The starting design is a 120-residue nanobody set against a cold-shock protein from unclassified Candidatus Rokubacteria.

Target sequence: MDGQIKFYDESTAWGIILGDDGGLYVVRGTLRSGPPLQVGDRVVFEPRAAPGGPRAAGVQRVASAEVPPKTKE

Starting nanobody: EVQLVESGGGLVQAGGSLRLSCAASGFLSSNYFRTWYRQAPGKEREWVAAINSSGRTAYADSVKGRFTISRDNSKNTVYLQMNSLKPEDTAVYYCNVIQLFDSGETESYWGQGTQVTVSS

Backbone model:
């Protein structure tokens, strides 16, 4: 499933993804490589049920073509 | 362990305003998200707004600019100020908390919901 990071706290390594289905998913942990997750990042993940509510597993940042860096100006 | 009680719903004309409250009783951890959802008849529950323990906010696109989430930590209460209401905002509004403990475990609790009806 695709979604967007709405909250992410690096110090506790947890946050919230808004899925393209309109649901919120808890994300735990950091990416294996690359910069930390940031608010606004497009991600792909596997939705899973959990006692603390829906959770995002296997979170990976979608390539920058959908969220291009603003290097001009 | 945590109980959430919504209030402030009612009937309002389109273009009007309402303020919802969600009071929490019980222990809240230092790391949480307080969240509003809504569900209209025959539709899936949808996210509306959230505020985290540091005071950061986020909104669904459909309500951005019209709704404001805020909190009063002395009362363990979050608010949803709803302005410029439209008939499509008609729904039962639910509050939720997701909290993270030092153990790494999370817990989630829901309120009972409050009805908001926006007439044309």
């Amino acid at each position: 499933m695709d979604g967007q990071i709405k909250f992410y706290d690096e110090s506790t390594a947890w946050g919230i993804i808004l899925g393209d289905d309109g649901g919120l998913y808890v994300v735990r942990g950091t990416l294996r490589s690359g910069p930390p997750l940031q608010v606004g990042d497009r991600v792909v993940f596997e939705p899973r049920a959990a006692p603390g509510g829906p959770r995002a597993a296997g979170v990976q940042r979608v390539a920058s073509a959908e969220v291009p860096p603003k290097t001009k100006e | 362990e945590v109980q959430l009680v919504e209030s402030g719903g009612g009937l309002v004309q389109a273009g009007g305003s309402l303020r919802l409250s969600c009071a929490a009783s019980g222990f809240l951890s230092s790391n949480y998200f307080r969240t509003w959802y809504r569900q209209a008849p025959g539709k899936e529950r949808e996210w509306v707004a959230a505020i985290n323990s540091s005071g950061r906010t986020a909104y669904a696109d459909s309500v951005k600019g019209r709704f404001t989430i805020s909190r009063d930590n002395s009362k363990n209460t979050v608010y949803l100020q709803m302005n410029s209401l439209k008939p499509e905002d008609t729904a039962v509004y639910y509050c939720n908390v997701i909290q993270l403990f030092d153990s790494g475990e999370t817990e989630s609790y829901w309120g009972q919901g409050t009805q908001v009806t926006v007439s044309s």

All structures and binding effects here come from computational prediction, not from laboratory measurement. Residues are numbered sequentially along each chain, not by an antibody scheme.

The nanobody sits mainly on the target's strands. Its F33, in CDR1, lies against target F7, W14, G15 and I16. CDR2 residues A50, N52, R56 and A58 gather around target F7, while N31 and CDR3 residues I98, L100 and T106 surround target W14. Framework residues Y37 and W47 cover target L24.

## Mutant 1

In what direction, if any, would R56→F with S108→A move predicted binding? Downward. In the starting design, R56 rests on target F7 and S108 on target G52. Both substitutions remove polar groups, but the mutant cannot be placed reliably, so its new contacts are unknown. The starting design remains the current lead.

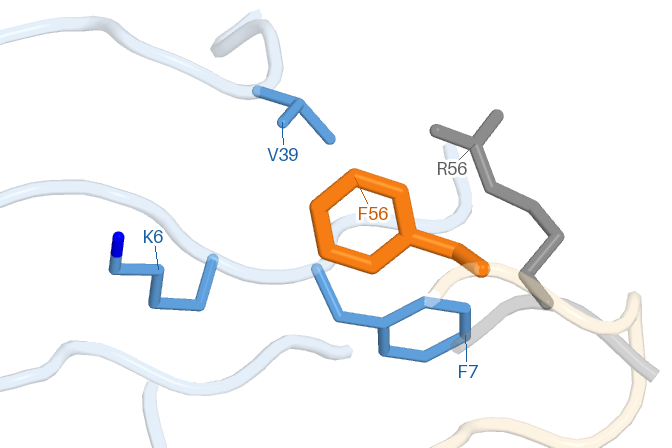
R56→F near target K6, F7 and V39, with the old side chain gray, the new one orange and target residues blue. Throughout, dashed lines are the polar contacts of just the one model drawn; the text goes by what most predictions agree on, which may be fewer bonds.

## Mutant 2

With L100→P and S108→I, is the nanobody expected to hold onto the target as well as before? No, it holds on less well. L100 normally meets target W14 and R28, and S108 meets target G52. No dependable pose emerges, though proline could both shrink the contact and constrain CDR3.

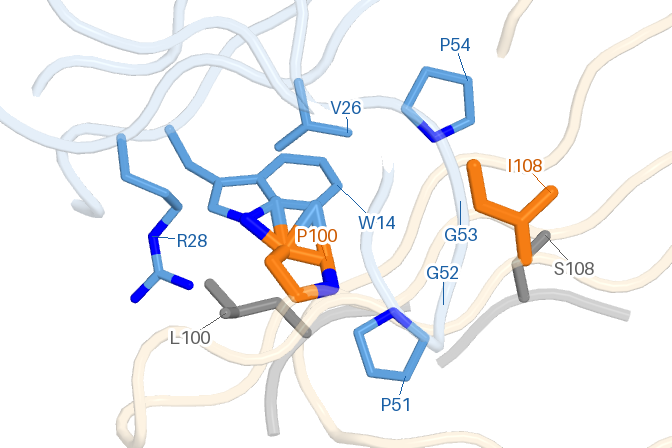
L100→P and S108→I beside target W14, R28 and G52.

## Mutant 3

What happens to modelled binding with Y59→T and Q99→V? It is roughly unchanged. Position 59 has no consistent target contact either way, and valine loses only Q99's faint touch on target W14. Both sites appear peripheral, and neither substitution is kept.

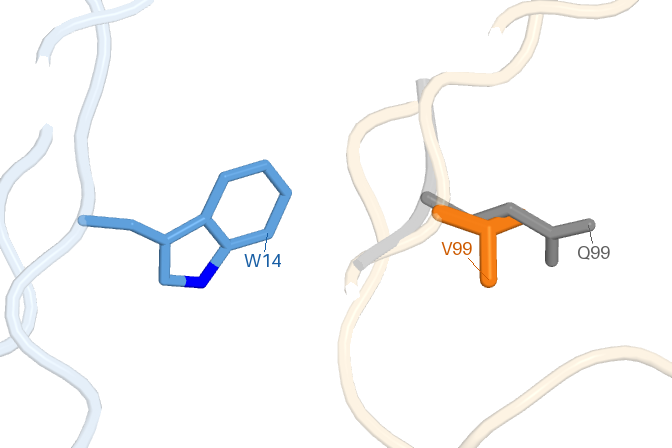
Q99→V beside target W14.

## Mutant 4

In predicted binding, is A50→R with G104→R an improvement or a regression? A large regression. In the current lead, A50 sits against target F7 and the G104 backbone hydrogen-bonds to target R28. The mutant's placement is uncertain. Arginine may be too bulky for these sites, and at 104 it could repel the target's arginine.

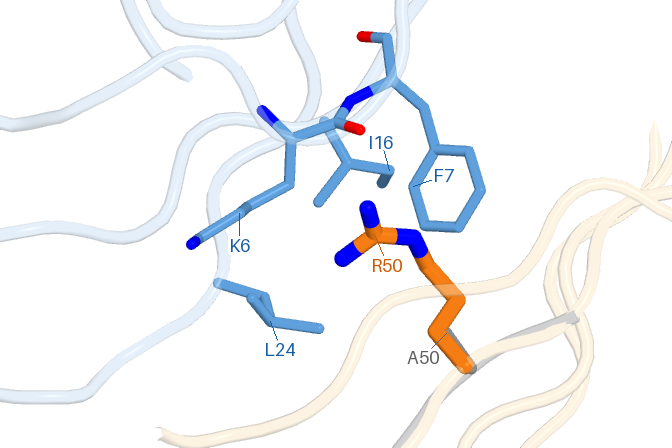
A50→R, laid onto the earlier design's pose, with target K6, F7, I16 and L24.

## Mutant 5

Is T57→N with E107→S a computed improvement over the current lead? No, it is on par, and is not kept. Before and after, position 57 grazes target F7 and position 107 grazes target G52. Nanobody I98 loses contact with target V26 at no evident cost.

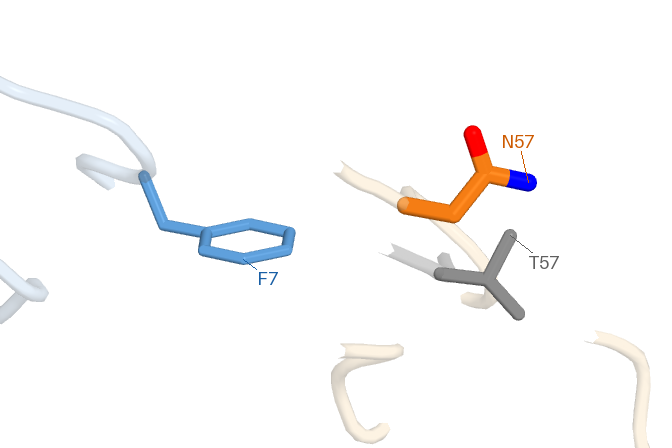
T57→N beside target F7.

## Mutant 6

Which way, if any, would N52→G with I98→L move predicted binding? Downward. N52 leans on target F7, and I98 on target W14 and V26. Glycine removes a side chain and leucine moves a branch point, so either might loosen the fit, but there is no reliable pose to check.

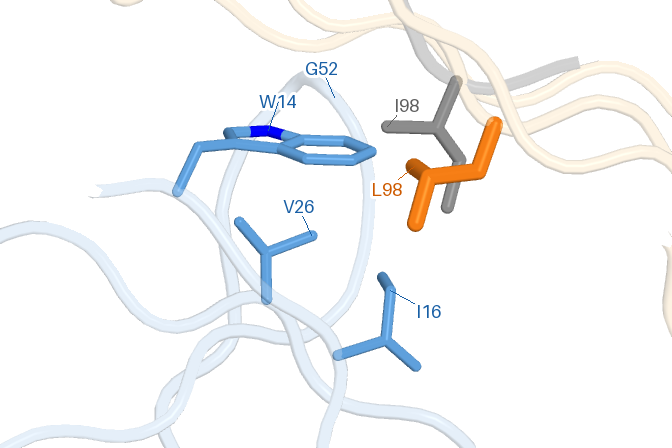
I98→L among target W14, I16, V26 and G52.

## Mutant 7

Does the Y32→H and L100→F mutant hold the modelled target as well as before? No, less well. Y32 only brushes target W14, whereas L100 rests against it and target R28. That makes the bulkier phenylalanine a plausible cause, although the mutant's contacts are unresolved.

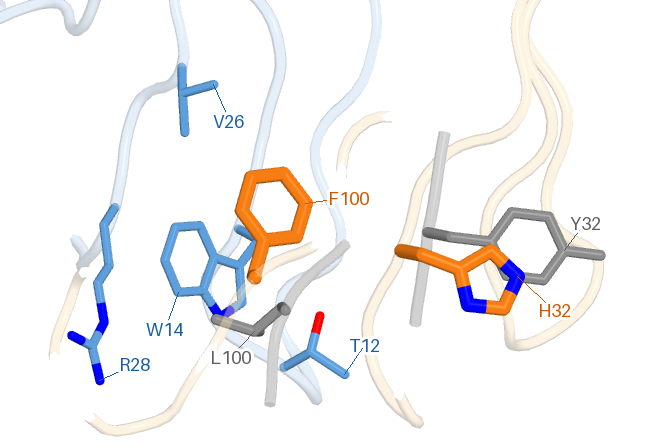
Y32→H and L100→F near target T12, W14 and R28.

## Mutant 8

What happens to predicted binding with N52→Q and T57→S? Very little. Glutamine keeps asparagine's amide and its contact with target F7, and serine skims that ring as threonine does. Nanobody S108 loses its contact with target G52. The current lead stays.

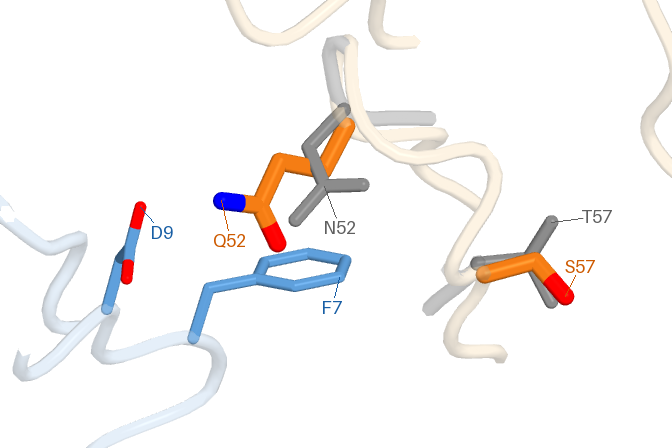
N52→Q and T57→S beside target F7 and D9.

## Mutant 9

Is F33→K with T106→S an improvement or a regression in computed binding? A severe regression. F33 fills the patch between target F7, W14 and I16, and T106 also meets target W14. No trustworthy pose results. Trading a central aromatic ring for a charge is probably the greater disruption, though the substitutions are not tested apart.

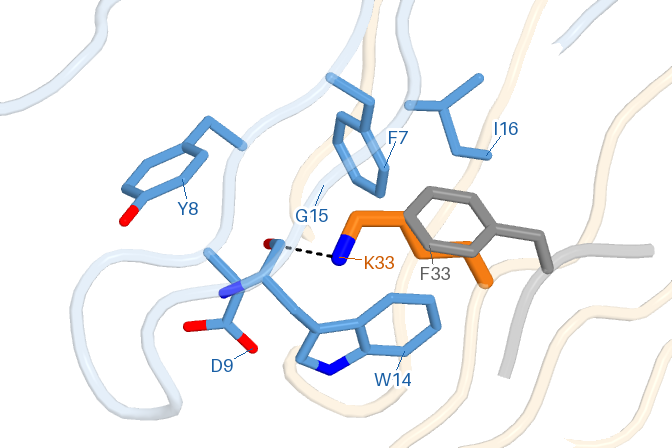
F33→K among target F7, W14, G15 and I16.

## Mutant 10

Does N52→P with L100→E improve on the current lead's predicted binding? No, it is a step backward. The original residues contact target F7 and target W14 and R28, respectively, while the replacements cannot be confidently located. Glutamate might seem a partner for the target's arginine, but no net benefit appears alongside a proline that could distort CDR2.

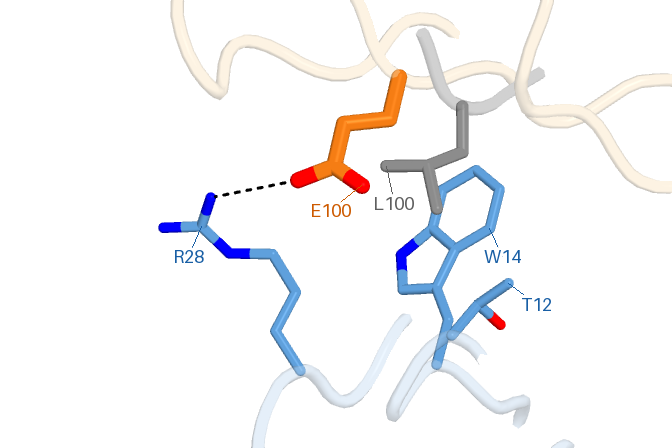
L100→E near target T12, W14 and R28.

## Mutant 11

In what direction, if any, would N31→Y with I98→T shift modelled binding? Downward. Both original residues lie against target W14, and I98 also reaches target V26. The new arrangement is uncertain, but tyrosine may crowd the tryptophan, and threonine offers less nonpolar surface than isoleucine.

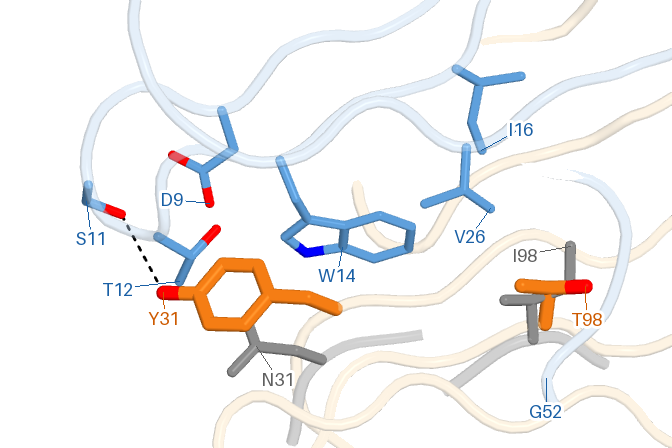
N31→Y and I98→T near target T12, W14, I16 and V26.

## Mutant 12

With F33→Y and N52→W, is the nanobody predicted to hold on as well as before? No, its hold weakens. F33 and N52 both contact target F7, and both replacements are larger. Crowding around that ring is a reasonable guess, with no dependable pose to confirm it.

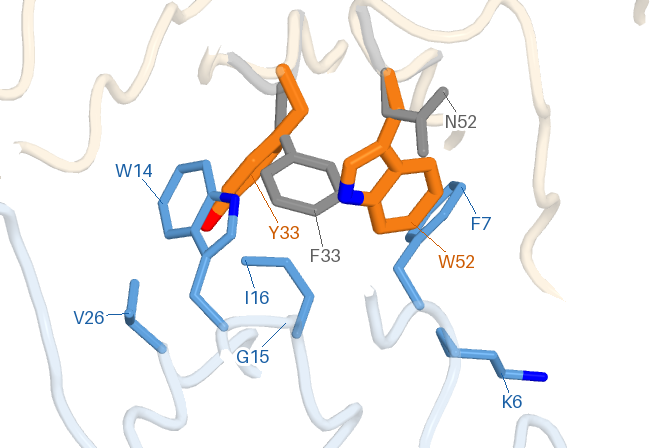
F33→Y and N52→W, laid onto the earlier design's pose, with target F7, W14 and I16.

## Mutant 13

What happens to computed binding with N52→S and S108→N? It improves, and this mutant becomes the current lead. Serine keeps the contact with target F7, while N108 exchanges packing against target G52 for light touches on target G52, G53 and P54.

Elsewhere, nanobody F33 leaves target W14 and G15 and joins nanobody T35 on target L24, which framework W47 releases. Framework Y37 gains a hydrogen bond to the backbone of target G22. This rearrangement may explain the gain, but neither substitution can be credited alone.

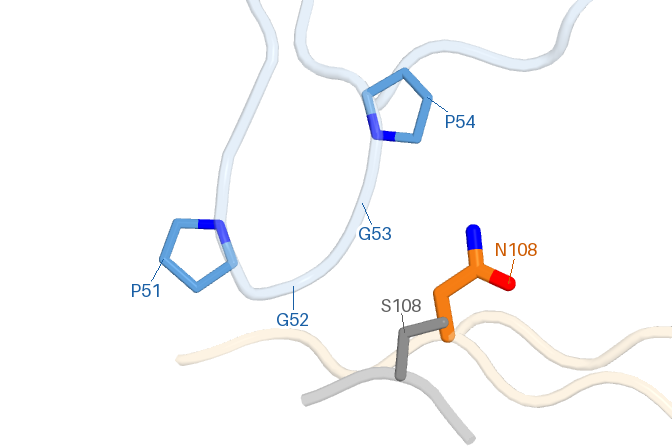
S108→N beside target P51, G52, G53 and P54.

## Mutant 14

For predicted binding, is A58→T with D102→R an improvement or a regression? An improvement, and both substitutions carry forward. Position 58 just grazes target K6 before and after, and position 102 makes no lasting contact in either form. The contacts do not explain the gain.

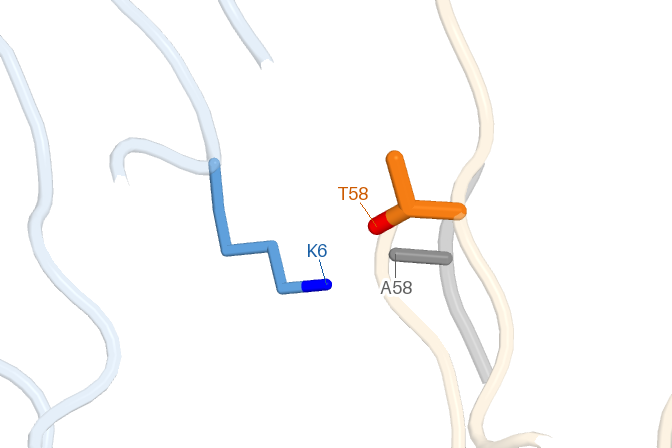
A58→T beside target K6.

## Mutant 15

Is R56→K with I98→M expected to bind better than the current lead? No, it is a long step backward. By now R56 rests on target V39, and I98 on target I16 and L24. The mutant keeps these contacts, and methionine adds target V26, so the contacts leave the drop unexplained. Touching more of the target need not mean a better fit.

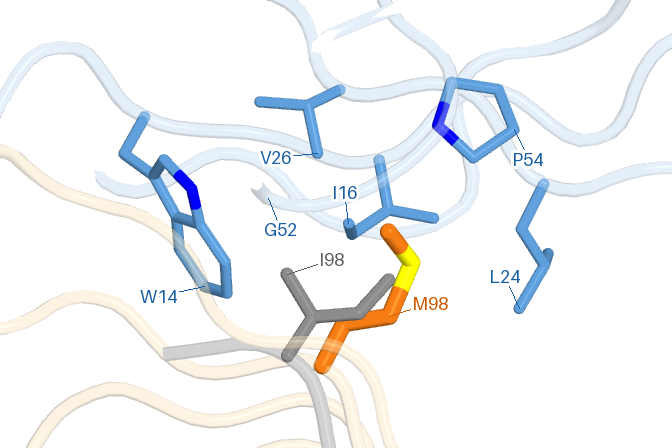
I98→M among target I16, L24 and V26.

## Mutant 16

Which way, if any, would S54→N with F101→L move modelled binding? Upward, and both join the current lead. N54 lightly touches target F7, where serine has no regular contact, while position 101 stays without a stable partner. So faint a change hardly accounts for the result.

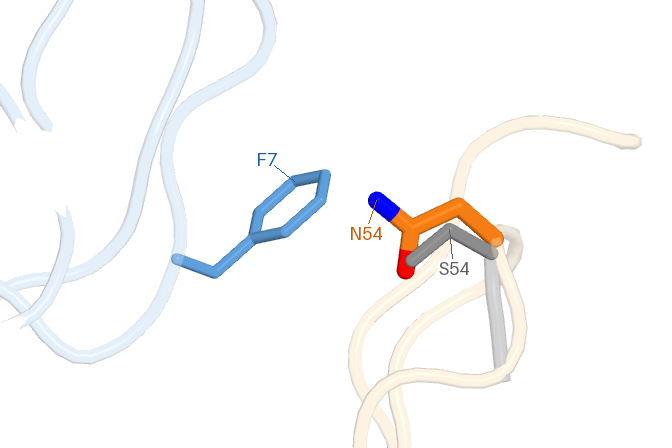
S54→N beside target F7.

## Mutant 17

Does the F33→W and S52→V mutant keep its predicted hold on the target? No, it holds on far less well. Tryptophan retains F33's contacts with target K6, F7 and I16 but loses target L24. Valine, like serine, meets target F7. The larger side chains may keep the nanobody from seating closely.

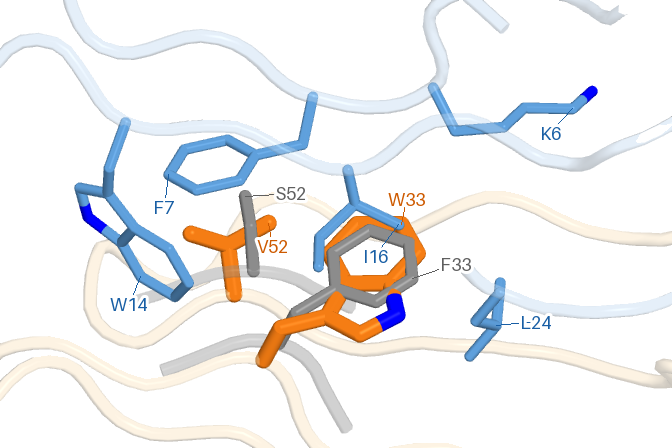
F33→W and S52→V among target K6, F7, I16 and L24.

## Mutant 18

What happens to computed binding with R56→E and L100→K? It gets weaker. Glutamate scarcely reaches target V39, where arginine rests. Lysine keeps L100's contacts with target T12 and W14 but loses target R28, perhaps through charge repulsion. Nanobody N31 gains hydrogen bonds to target D9 and T12, but nanobody W47 and T106 lose target K6 and V26, respectively.

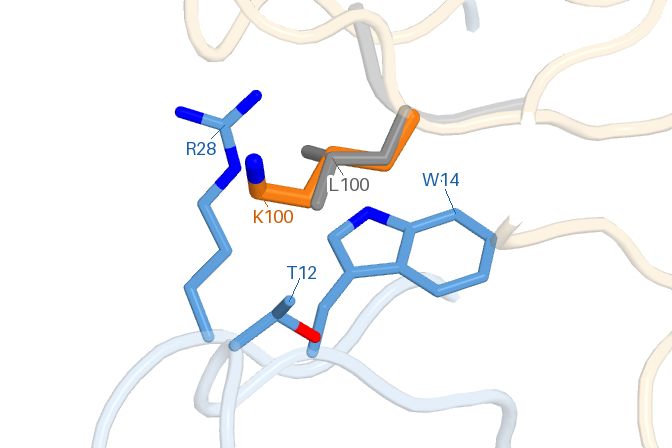
L100→K near target T12, W14 and R28.

## Mutant 19

In predicted binding, is N31→S with I98→W an improvement or a regression? A large regression, and the pose shifts. Position 31 leaves target W14 for target A49 and hydrogen-bonds to the target backbone at A50 and G53. Position 98 goes from target I16 and L24 to target D21, G23, L24, Y25 and P54, with a hydrogen bond to the L24 backbone. Tryptophan may be too large for the original seat, and the new bonds do not appear to compensate.

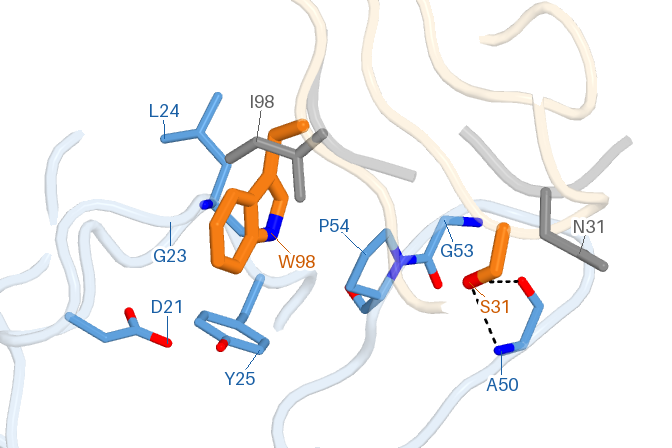
N31→S and I98→W, with the old nanobody laid onto the new pose, near target L24, Y25, A50 and G53.

## What this target wants

The best design is mutant 16, carrying N52→S, S54→N, A58→T, F101→L, D102→R and S108→N. It is predicted to bind far better than the start, and its interface is modelled with moderate confidence.

Final nanobody: EVQLVESGGGLVQAGGSLRLSCAASGFLSSNYFRTWYRQAPGKEREWVAAISSNGRTTYADSVKGRFTISRDNSKNTVYLQMNSLKPEDTAVYYCNVIQLLRSGETENYWGQGTQVTVSS

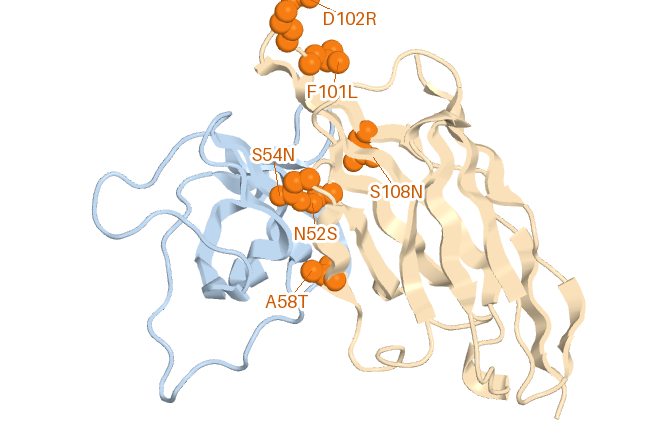
The final complex, with the target pale blue, the nanobody pale orange and side chains that differ from the start as orange spheres.

The predictions favor closely fitted nonpolar side chains: phenylalanine at 33 over target K6, F7, I16 and L24, isoleucine at 98 on target I16 and L24, and leucine at 100 against target T12, W14 and R28. Every mutant altering one of these fares worse, although each also carries a second substitution.

Around this core, they favor a small polar serine at 52 beside target F7, arginine at 56 on target V39, asparagine at 31 on target W14, and threonines at 35 and 106 on target L24 and V26. Framework W47 covers target K6 and L18, Y37 hydrogen-bonds to the backbone of target G22, and the nanobody's G104 backbone bonds to target R28.

The predictions argue against added bulk or charge in the core, proline at contact sites, and arginine at nanobody positions 50 and 104 together. They favor keeping the core side chains and varying the rim of CDR2 and CDR3.